Mutations in a nanobody designed against an archaeal oxidoreductase domain

The target was an archaeal pyruvate/ketoisovalerate oxidoreductase catalytic domain-containing protein.

Target sequence: MDVVFVLIYAHLTPLKSKNLPEVVLLSYDIVIGGSGGQGVMSLVELLAECALREGGKVKVMKYKGLAQRGGSIKAFLRIGDVESPIVPLYSADLVVSLELAETLNVMEYVGNRTNVLIAEYRMPSVLNAMGIEKYPENIVDEFLHRGYYLLPAEKDLRENKLPVITLNTYMLGAISVMLHKLISDSTITEVLRGRLKRLLEENMKAYELGKRRMTEIIRS

Starting nanobody, numbered sequentially along its chain: QVQLQESGGGLVQAGGSLRLSCAASGNIFGVKAMGWYRQAPGKERELVAGIYPSGYIEYADSVKGRFTISRDNAKNTVYLQMNSLKPEDTAVYYCAVFRPRSPRGSDEVDYWGQGTQVTVSS

Folding the sequences together gives this model.
């Protein structure tokens, strides 16, 4: 298996070795997975900027998997005082998937205390479309059985006439609910407005929609 | 390594006020919350007030409207202003540094202070 390992920010962030795992949890660890072109890295970078504005330290790593599906991407964001940008297996605080099947590629980071947010959005591969591989349709029941949060992203965007390119911003809205004790809504919206170059109004609508949907899911 | 130093406890008459302070030494990063827990004799330790990295503030129902938590980021210090004190507020008050969890998870305390006694008479 060929894995291209791209280390981002490691050279710019001082590493600290004193607080190894015996004493204190040093970080809030986030793993984001998806397909290429979904804006996985943009989402991680936005959240990293938010954490820095709140006075936190961050480490970020992009992890491009060539695990024969092509185009699979996962990225790590660690908020806190940690030595490594790599999120340990089974230990993430939050796992986010921007594509339904890509959830399978990030489940190894899920542990007892992990919250999992999944965009119900299907991007069948070329091999699926050609009938060579089967899209794993039966995974929804397993995810619900595991207590993962399945957001109806494709349906919500379609019904609100929002373009699919706003999917990552919709999921950012859901993420903002999970992170409200760490990162204020105003920090997220300020950074979002500053980063967006096009489709600003559509992205802000998608953000509010995802936030509202996640709030409804938590309250049910 | 973090060390917490509380101050401001003491004896006060019902209806009075106290201000607790807690200075943290060492590195507190943007993932840590600070706040106050209390333990009355024979009771379990309970959260009184917490202030979180985002500025989110949480109070126990029993103290809402009477207690105010604040933080001086430059001094890495949290304060608890306690007004309209009642005999039921009598407890050892502990400063804490804790990690916020998801909305459905409970916070986990990473560091405790030694505690300061607050006694509210008559």
């Amino acid at each position: 298996m060929d894995v291209v390992f791209v280390l981002i920010y490691a050279h710019l962030t001082p590493l600290k070795s004193k607080n190894l795992p015996e004493v204190v949890l040093l970080s809030y660890d986030i793993v984001i997975g998806g397909s290429g072109g979904q804006g996985v890295m943009s989402l991680v970078e936005l959240l990293a900027e938010c954490a820095l504005r709140e006075g936190g330290k961050v480490k970020v790593m992009k992890y491009k998997g060539l695990a024969q599906r092509g185009g699979s991407i996962k990225a790590f964001l660690r908020i806190g005082d940690v030595e490594s940008p790599i999120v340990p297996l089974y230990s993430a605080d939050l796992v986010v998937s921007l594509e339904l099947a890509e959830t399978l590629n990030v489940m190894e980071y899920v542990g007892n205390r992990t919250n999992v947010l999944i965009a119900e959005y299907r991007m069948p591969s070329v091999l699926n479309a050609m009938g060579i591989e089967k899209y794993p349709e039966n995974i929804v029941d397993e995810f619900l059985h595991r207590g993962y949060y399945l957001l109806p992203a494709e349906k919500d965007l379609r019904e609100n006439k929002l373009p699919v390119i706003t999917l990552n911003t919709y999921m950012l809205g859901a993420i903002s609910v999970m992170l409200h004790k760490l990162i204020s809504d105003s920090t997220i919206t300020e950074v979002l407005r500053g980063r967006l170059k096009r489709l600003l109004e559509e992205n802000m609508k998608a953000y509010e929609l995802g936030k509202r949907r996640m709030t409804e899911i938590i309250r049910s | 390594q973090v060390q917490l130093q509380e101050s401001g406890g003491g004896l006060v008459q019902a209806g009075g006020s106290l201000r607790l302070s807690c200075a943290a030494s060492g590195n507190i990063f943007g993932v840590k919350a600070m706040g106050w827990y209390r333990q009355a004799p024979g009771k379990e330790r309970e959260l009184v007030a917490g202030i979180y990295p985002s500025g989110y503030i949480e109070y126990a129902d029993s103290v809402k409207g009477r207690f105010t938590i604040s933080r001086d980021n430059a001094k890495n210090t949290v304060y608890l202003q306690m007004n309209s004190l009642k005999p039921e507020d009598t407890a050892v008050y502990y400063c804490a540094v804790f990690r916020p969890r998801s909305p459905r998870g409970s916070d986990e305390v990473d560091y405790w202070g030694q505690g300061t006694q607050v006694t509210v008479s008559s």

Every structure and binding effect described here was predicted by computation, and none was measured.

1. The mutation of Ser106 to Pro, in the binder's CDR3, was predicted to be affinity-neutral. Neither serine nor proline made a lasting contact with the target. Proline restricts the backbone and can stiffen a loop, but any such effect brought no evident advantage here. The starting sequence remained the working design.

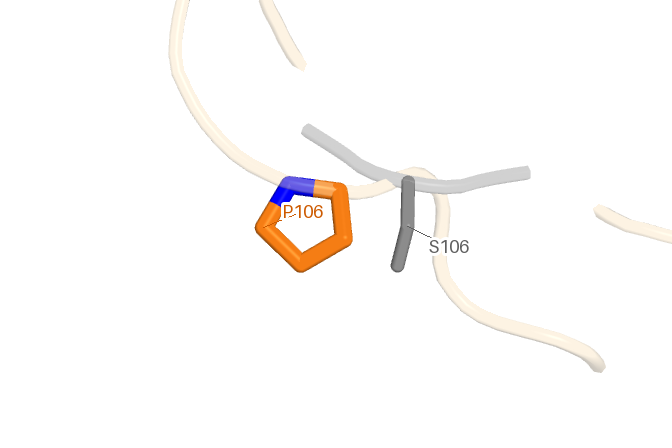
Ser106 to Pro is shown with the old side chain in gray and the new one in orange; target residues, blue in the close-ups, are too distant to appear here. The close-ups each come from a single predicted structure, whose polar contacts are dashed; the discussion ignores those that don't recur across predictions.

2. After the mutation of Val31 to Ile in CDR1, the binder showed about the same predicted affinity as the working design. Valine had rested against Ile79, on a strand of the target. Isoleucine, longer by one carbon, kept that contact and also reached the target's loop residues Leu26 and Ser27. Elsewhere, the binder's Arg99 no longer lay near the similarly charged target Arg113. These seemingly favorable changes yielded no clear gain, and valine was retained.

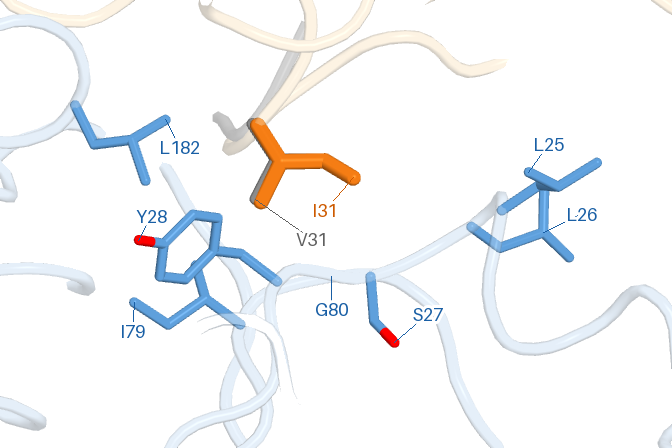
Val31 to Ile is shown with nearby target residues, including Leu26, Ser27 and Ile79.

3. Changing Phe29 to Ser in CDR1 was, in a word, better for predicted binding. The phenylalanine ring had lain against the target's Lys57 and Asp81, charged neighbors that offer a poor setting for a large hydrophobic group. Serine gave up those contacts and formed a hydrogen bond to the backbone of target Leu26, while the binder's Lys32 lost its bond to the backbone of target Leu25. A small polar residue probably fitted this part of the surface more comfortably. The variant became the working design.

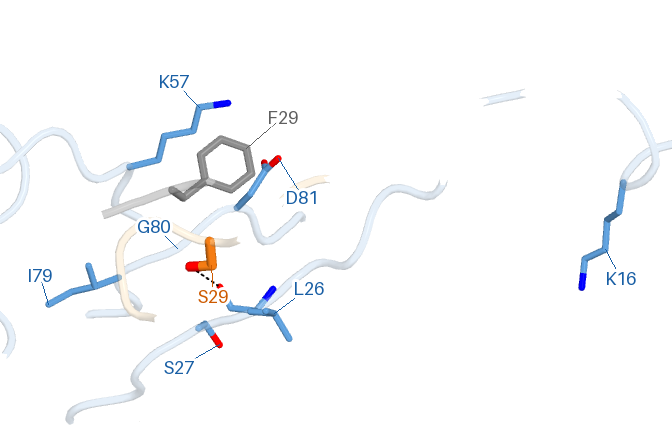
Phe29 to Ser is shown among target residues that include Leu26, Lys57 and Asp81.

4. With Val31 to Ile introduced on the Ser29 background, the working design was matched as a predicted binder. Isoleucine again preserved the contact with target Ile79 and extended to Ser27. The site evidently had room for either branched hydrophobic residue, and the mutation was not carried forward.

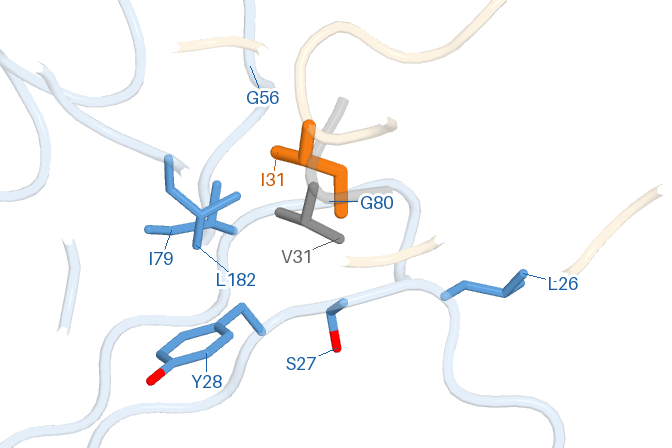
Val31 to Ile is shown near the target's Ser27, Tyr28 and Ile79.

5. With Tyr56 to Met in CDR2 and Glu108 to Asn in CDR3, predicted binding worsened. Methionine lay against the same helical target residues as tyrosine, His180 and Lys181. The neutral asparagine, however, lost the salt bridge that glutamate had made with target Arg113. Other bonds appeared: binder Arg99 paired with target Asp93 and bonded to the backbone of Ser27, and binder Lys32 regained the backbone of target Leu25. The lost charge pair was a plausible cause of the decline, but removal of the aromatic ring could also have contributed. Neither mutation was kept.

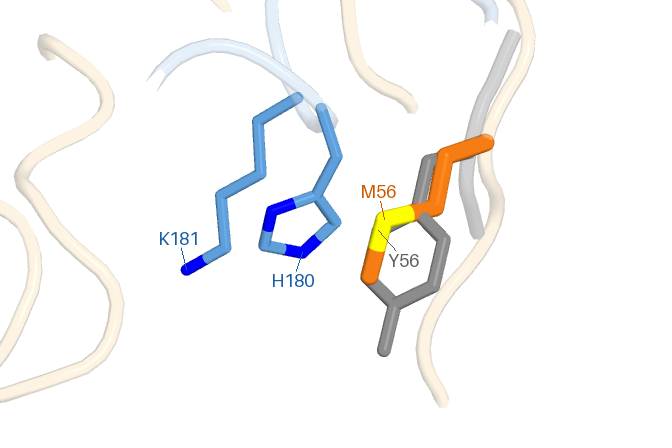
Tyr56 to Met is shown beside the target's His180 and Lys181.

6. The combination of Ser54 to Asn in CDR2 with Pro103 to Ile and Arg104 to Glu in CDR3 was predicted to be strongly affinity-reducing. The variant could not be placed reliably on the target, so its new contacts were unknown. In the working design, Ser54 had hydrogen-bonded to the backbone of target His180 and Lys181 and nestled against Leu182, Ile183 and Ser184, where a helix gives way to a loop. Pro103 had touched target Met178 and Ile218, and Arg104 had bonded to the backbone of Ile218. Crowding at position 54, an altered loop shape or the charge reversal could each have been responsible. The variant was discarded.

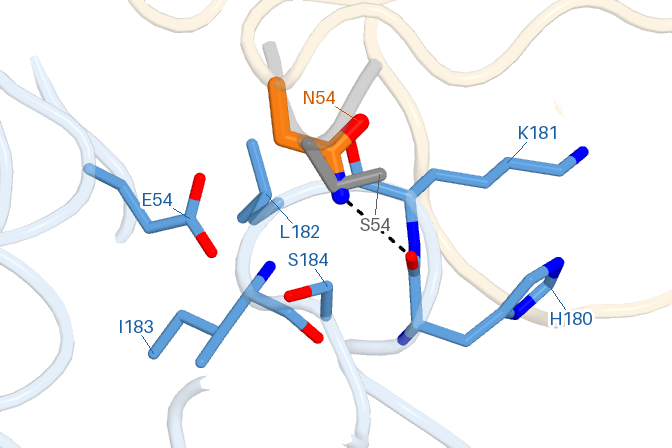
Ser54 to Asn is shown with target Glu54 and the stretch from His180 to Ser184.

7. After the mutation of Lys32 to Val in CDR1, predicted affinity stayed level with that of the working design. Both side chains leaned on target Leu26, which suggested that this contact needed only nonpolar atoms and no positive charge. The binder's Asn27 and Ser29 gained contacts with target Asp81 and Gly80, respectively, and its Arg99 bonded to the backbone of target Ser27, without net benefit. Lysine stayed in place.

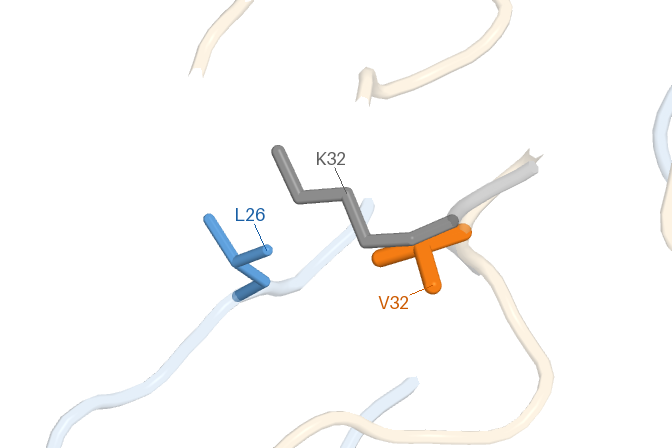
Lys32 to Val is shown next to the target's Leu26.

8. Taken together, Lys32 to Arg in CDR1, Tyr56 to Ile in CDR2 and Tyr111 to Ser in CDR3 were best summed up as neutral for predicted binding. Arginine kept the contact with target Leu26 and added a hydrogen bond to the backbone of Ser27. Isoleucine took over the tyrosine's contacts with target His180 and Lys181, while Ser111 lost a faint contact with target Val24 and Leu26. Binder Val31 also reached Leu26, and binder Arg99 formed a salt bridge with target Asp93. Gains and losses may have canceled, and the working design was unchanged.

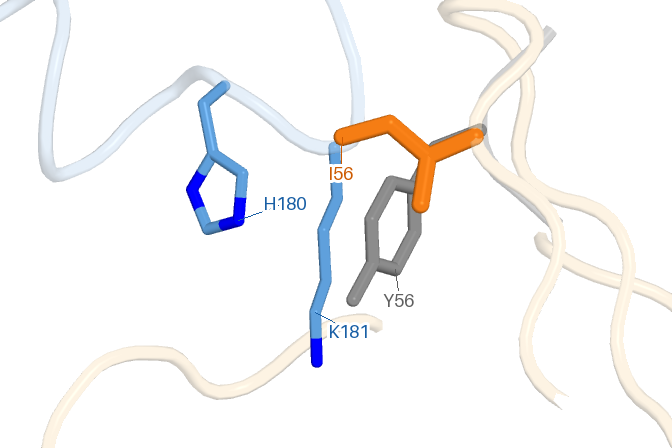
Tyr56 to Ile is shown with the target's His180 and Lys181.

9. When Ser54 to Leu was made alone in CDR2, the working design remained by far the better predicted binder. No dependable bound arrangement emerged for the variant. Leucine lacks the hydroxyl that suited serine to the target backbone at His180 and Lys181, and it was probably too bulky for so close a fit. Crowding would also be consistent with the result of variant 6, although asparagine was never tested alone. Serine was retained.

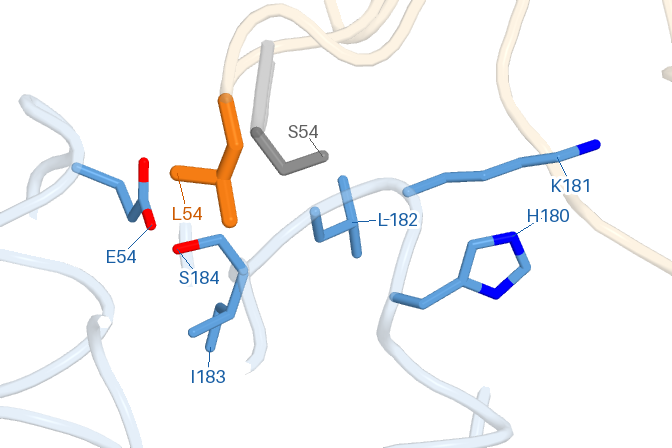
Ser54 to Leu, with the variant laid onto the earlier design's pose, is shown near target Glu54 and His180 through Ser184.

10. With Lys32 to Arg as the only mutation, predicted binding improved. This CDR1 arginine lay against target Leu26 just as lysine had, so the contacts did not explain the gain. Its broad, flat guanidinium group may have covered the surface better than either lysine or valine. The result also suggested that the companion mutations in variant 8 had offset a benefit. Arg32 entered the working design.

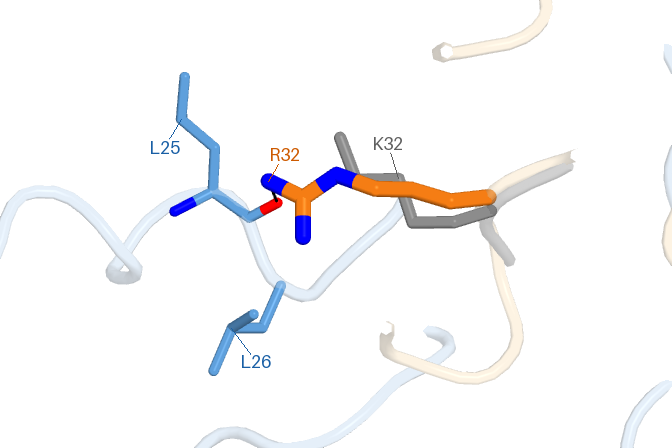
Lys32 to Arg is shown beside the target's Leu25 and Leu26.

11. The pairing of Ser29 to Asp in CDR1 with Pro100 to Gly in CDR3 was predicted to be affinity-reducing. Aspartate lost the serine's hydrogen bond to the backbone of target Leu26 and only grazed that residue. Proline had sat against target Lys181 and Leu182, whereas glycine merely brushed Tyr28 and Lys181. Binder Arg101 gained a salt bridge with target Asp93, and binder Arg104 lost contact with target Tyr149. Both mutated sites thus loosened, and glycine may also have made CDR3 more flexible, but their shares of the loss could not be separated. Both mutations were dropped.

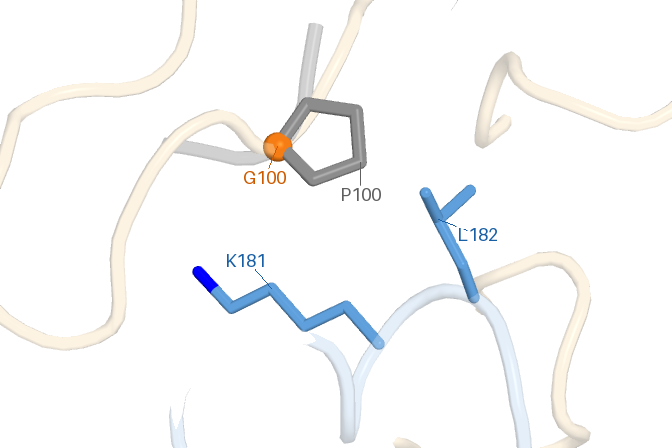
Pro100 to Gly is shown with the target's Lys181 and Leu182.

12. After Val31 to Ile and Ala33 to Gly in CDR1, together with Ser106 to Pro in CDR3, the binder showed a gain in predicted affinity over the working design. Isoleucine kept the valine's contacts with target Ser27, Tyr28 and Ile79 and now reached Leu182 as well. Positions 33 and 106 made no persistent contact with the target before or after. Ile31 and Pro106 had each been neutral on earlier backgrounds, and Gly33 was never tested alone, so no single mutation could be credited. A small adjustment of the loops may have let isoleucine fill the hydrophobic patch more fully. All three mutations were carried forward.

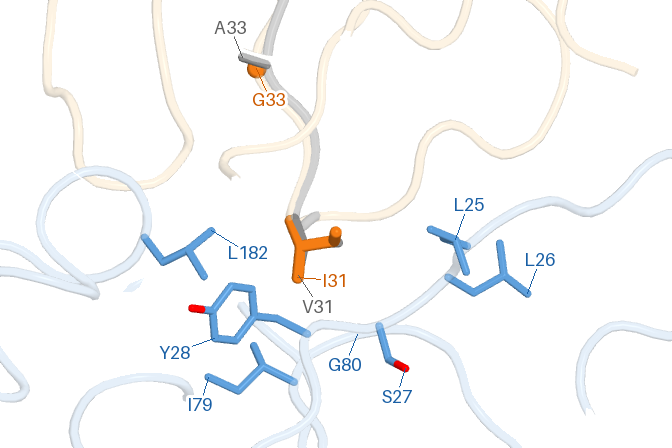
Val31 to Ile and Ala33 to Gly are shown with target residues that include Ser27, Tyr28, Ile79 and Leu182.

13. For Arg101 to Gln with Arg104 to Ser, both in CDR3, the one-word prediction was better. Arg101 had bonded through its backbone to target Asn115, but had also pressed its positive charge close to target Arg113. Arg104 had rested on target Ile218. In the variant the binder shifted, and both the backbone of Gln101 and Ser104 formed hydrogen bonds with target Lys181. Binder Arg32 and Arg99 gained bonds to the target backbone at Ser27 and Arg113, respectively. Binder Ile31 exchanged target Tyr28 and Leu182 for Leu26, and binder Ser29 lost its hydrogen bond. Less positive charge near the target's basic residues probably helped, although the shift made attribution uncertain. This variant became the working design.

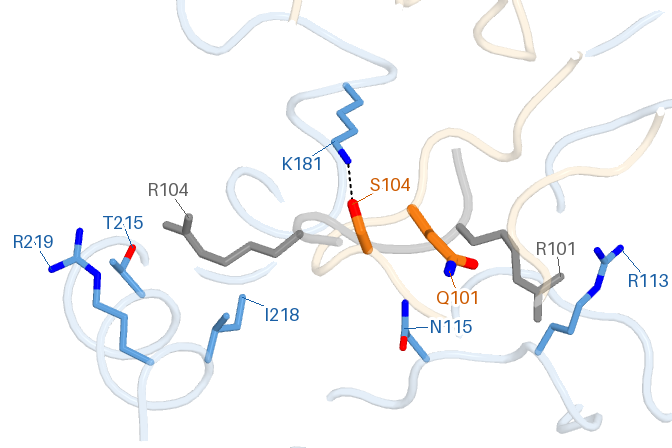
Arg101 to Gln and Arg104 to Ser are shown with target residues that include Arg113, Asn115, Lys181 and Ile218.

14. With Ser104 to Glu in CDR3, the working design was roughly equaled in predicted binding. Glutamate gave up the serine's hydrogen bond to target Lys181, lay against Ile218 and Arg219, and formed a salt bridge with the latter. The binder backbone at Gln101, Ser102 and Pro103 gained bonds to target Asn115, Lys181 and His180, respectively. Meanwhile target Arg113 lost its hydrogen bond with binder Arg99 and its salt bridge with binder Asp110. One charge pair had apparently been traded for another, and serine was kept.

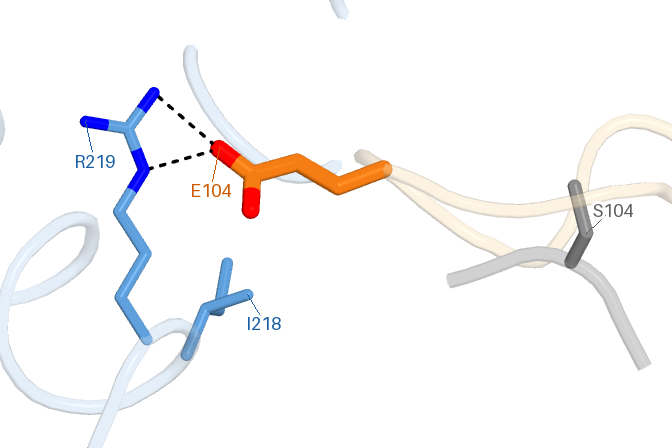
Ser104 to Glu, with the old binder laid onto the new pose, is shown beside the target's Ile218 and Arg219.

The best design overall was variant 13, which carried Ser29, Ile31, Arg32, Gly33, Gln101, Ser104 and Pro106. Its interface was modelled with confidence, and it was predicted to bind far better than the starting nanobody.

Final sequence: QVQLQESGGGLVQAGGSLRLSCAASGNISGIRGMGWYRQAPGKERELVAGIYPSGYIEYADSVKGRFTISRDNAKNTVYLQMNSLKPEDTAVYYCAVFRPQSPSGPDEVDYWGQGTQVTVSS

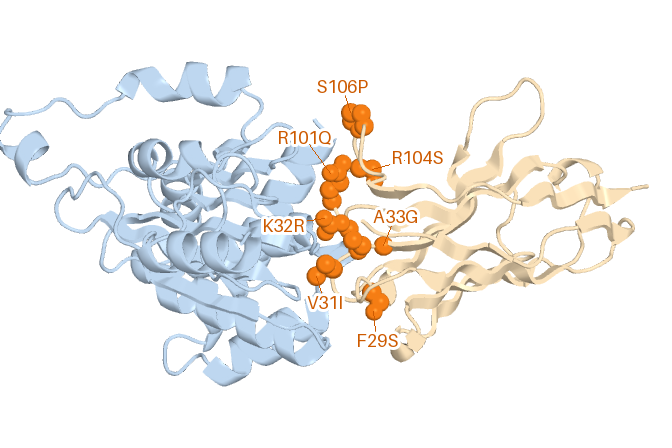
The final complex is shown with the target in pale blue, the binder in pale orange and the side chains that differ from the start as orange spheres.

The predictions favored a binder anchored on the target segment from His180 to Ser184. There, binder position 54 called for a small serine able to bond to the backbone, supported by Tyr52, Pro53, Tyr56 and Pro100 against the target's His180, Lys181 and Leu182. Along the target's Leu26, Ser27 and Ile79, the preferred CDR1 had a branched hydrophobic residue at 31 and arginine at 32, with serine rather than phenylalanine at 29. In CDR3, neutral polar residues at 101 and 104 were favored as a pair near target Lys181, although glutamate was tolerated at 104. Binder Pro103 covered target Ile218, Arg99 paired with target Asp93, and Asp110 supplied an acidic partner for target Arg113.

The predictions argued most strongly against bulk at binder position 54. Less certainly, since these mutations came in combinations, they discouraged arginine at 101 beside target Arg113, removal of an acidic partner from Arg113, and aspartate at 29 together with glycine at 100. Added contacts alone were an unreliable guide, as several variants gained them with no rise in predicted affinity.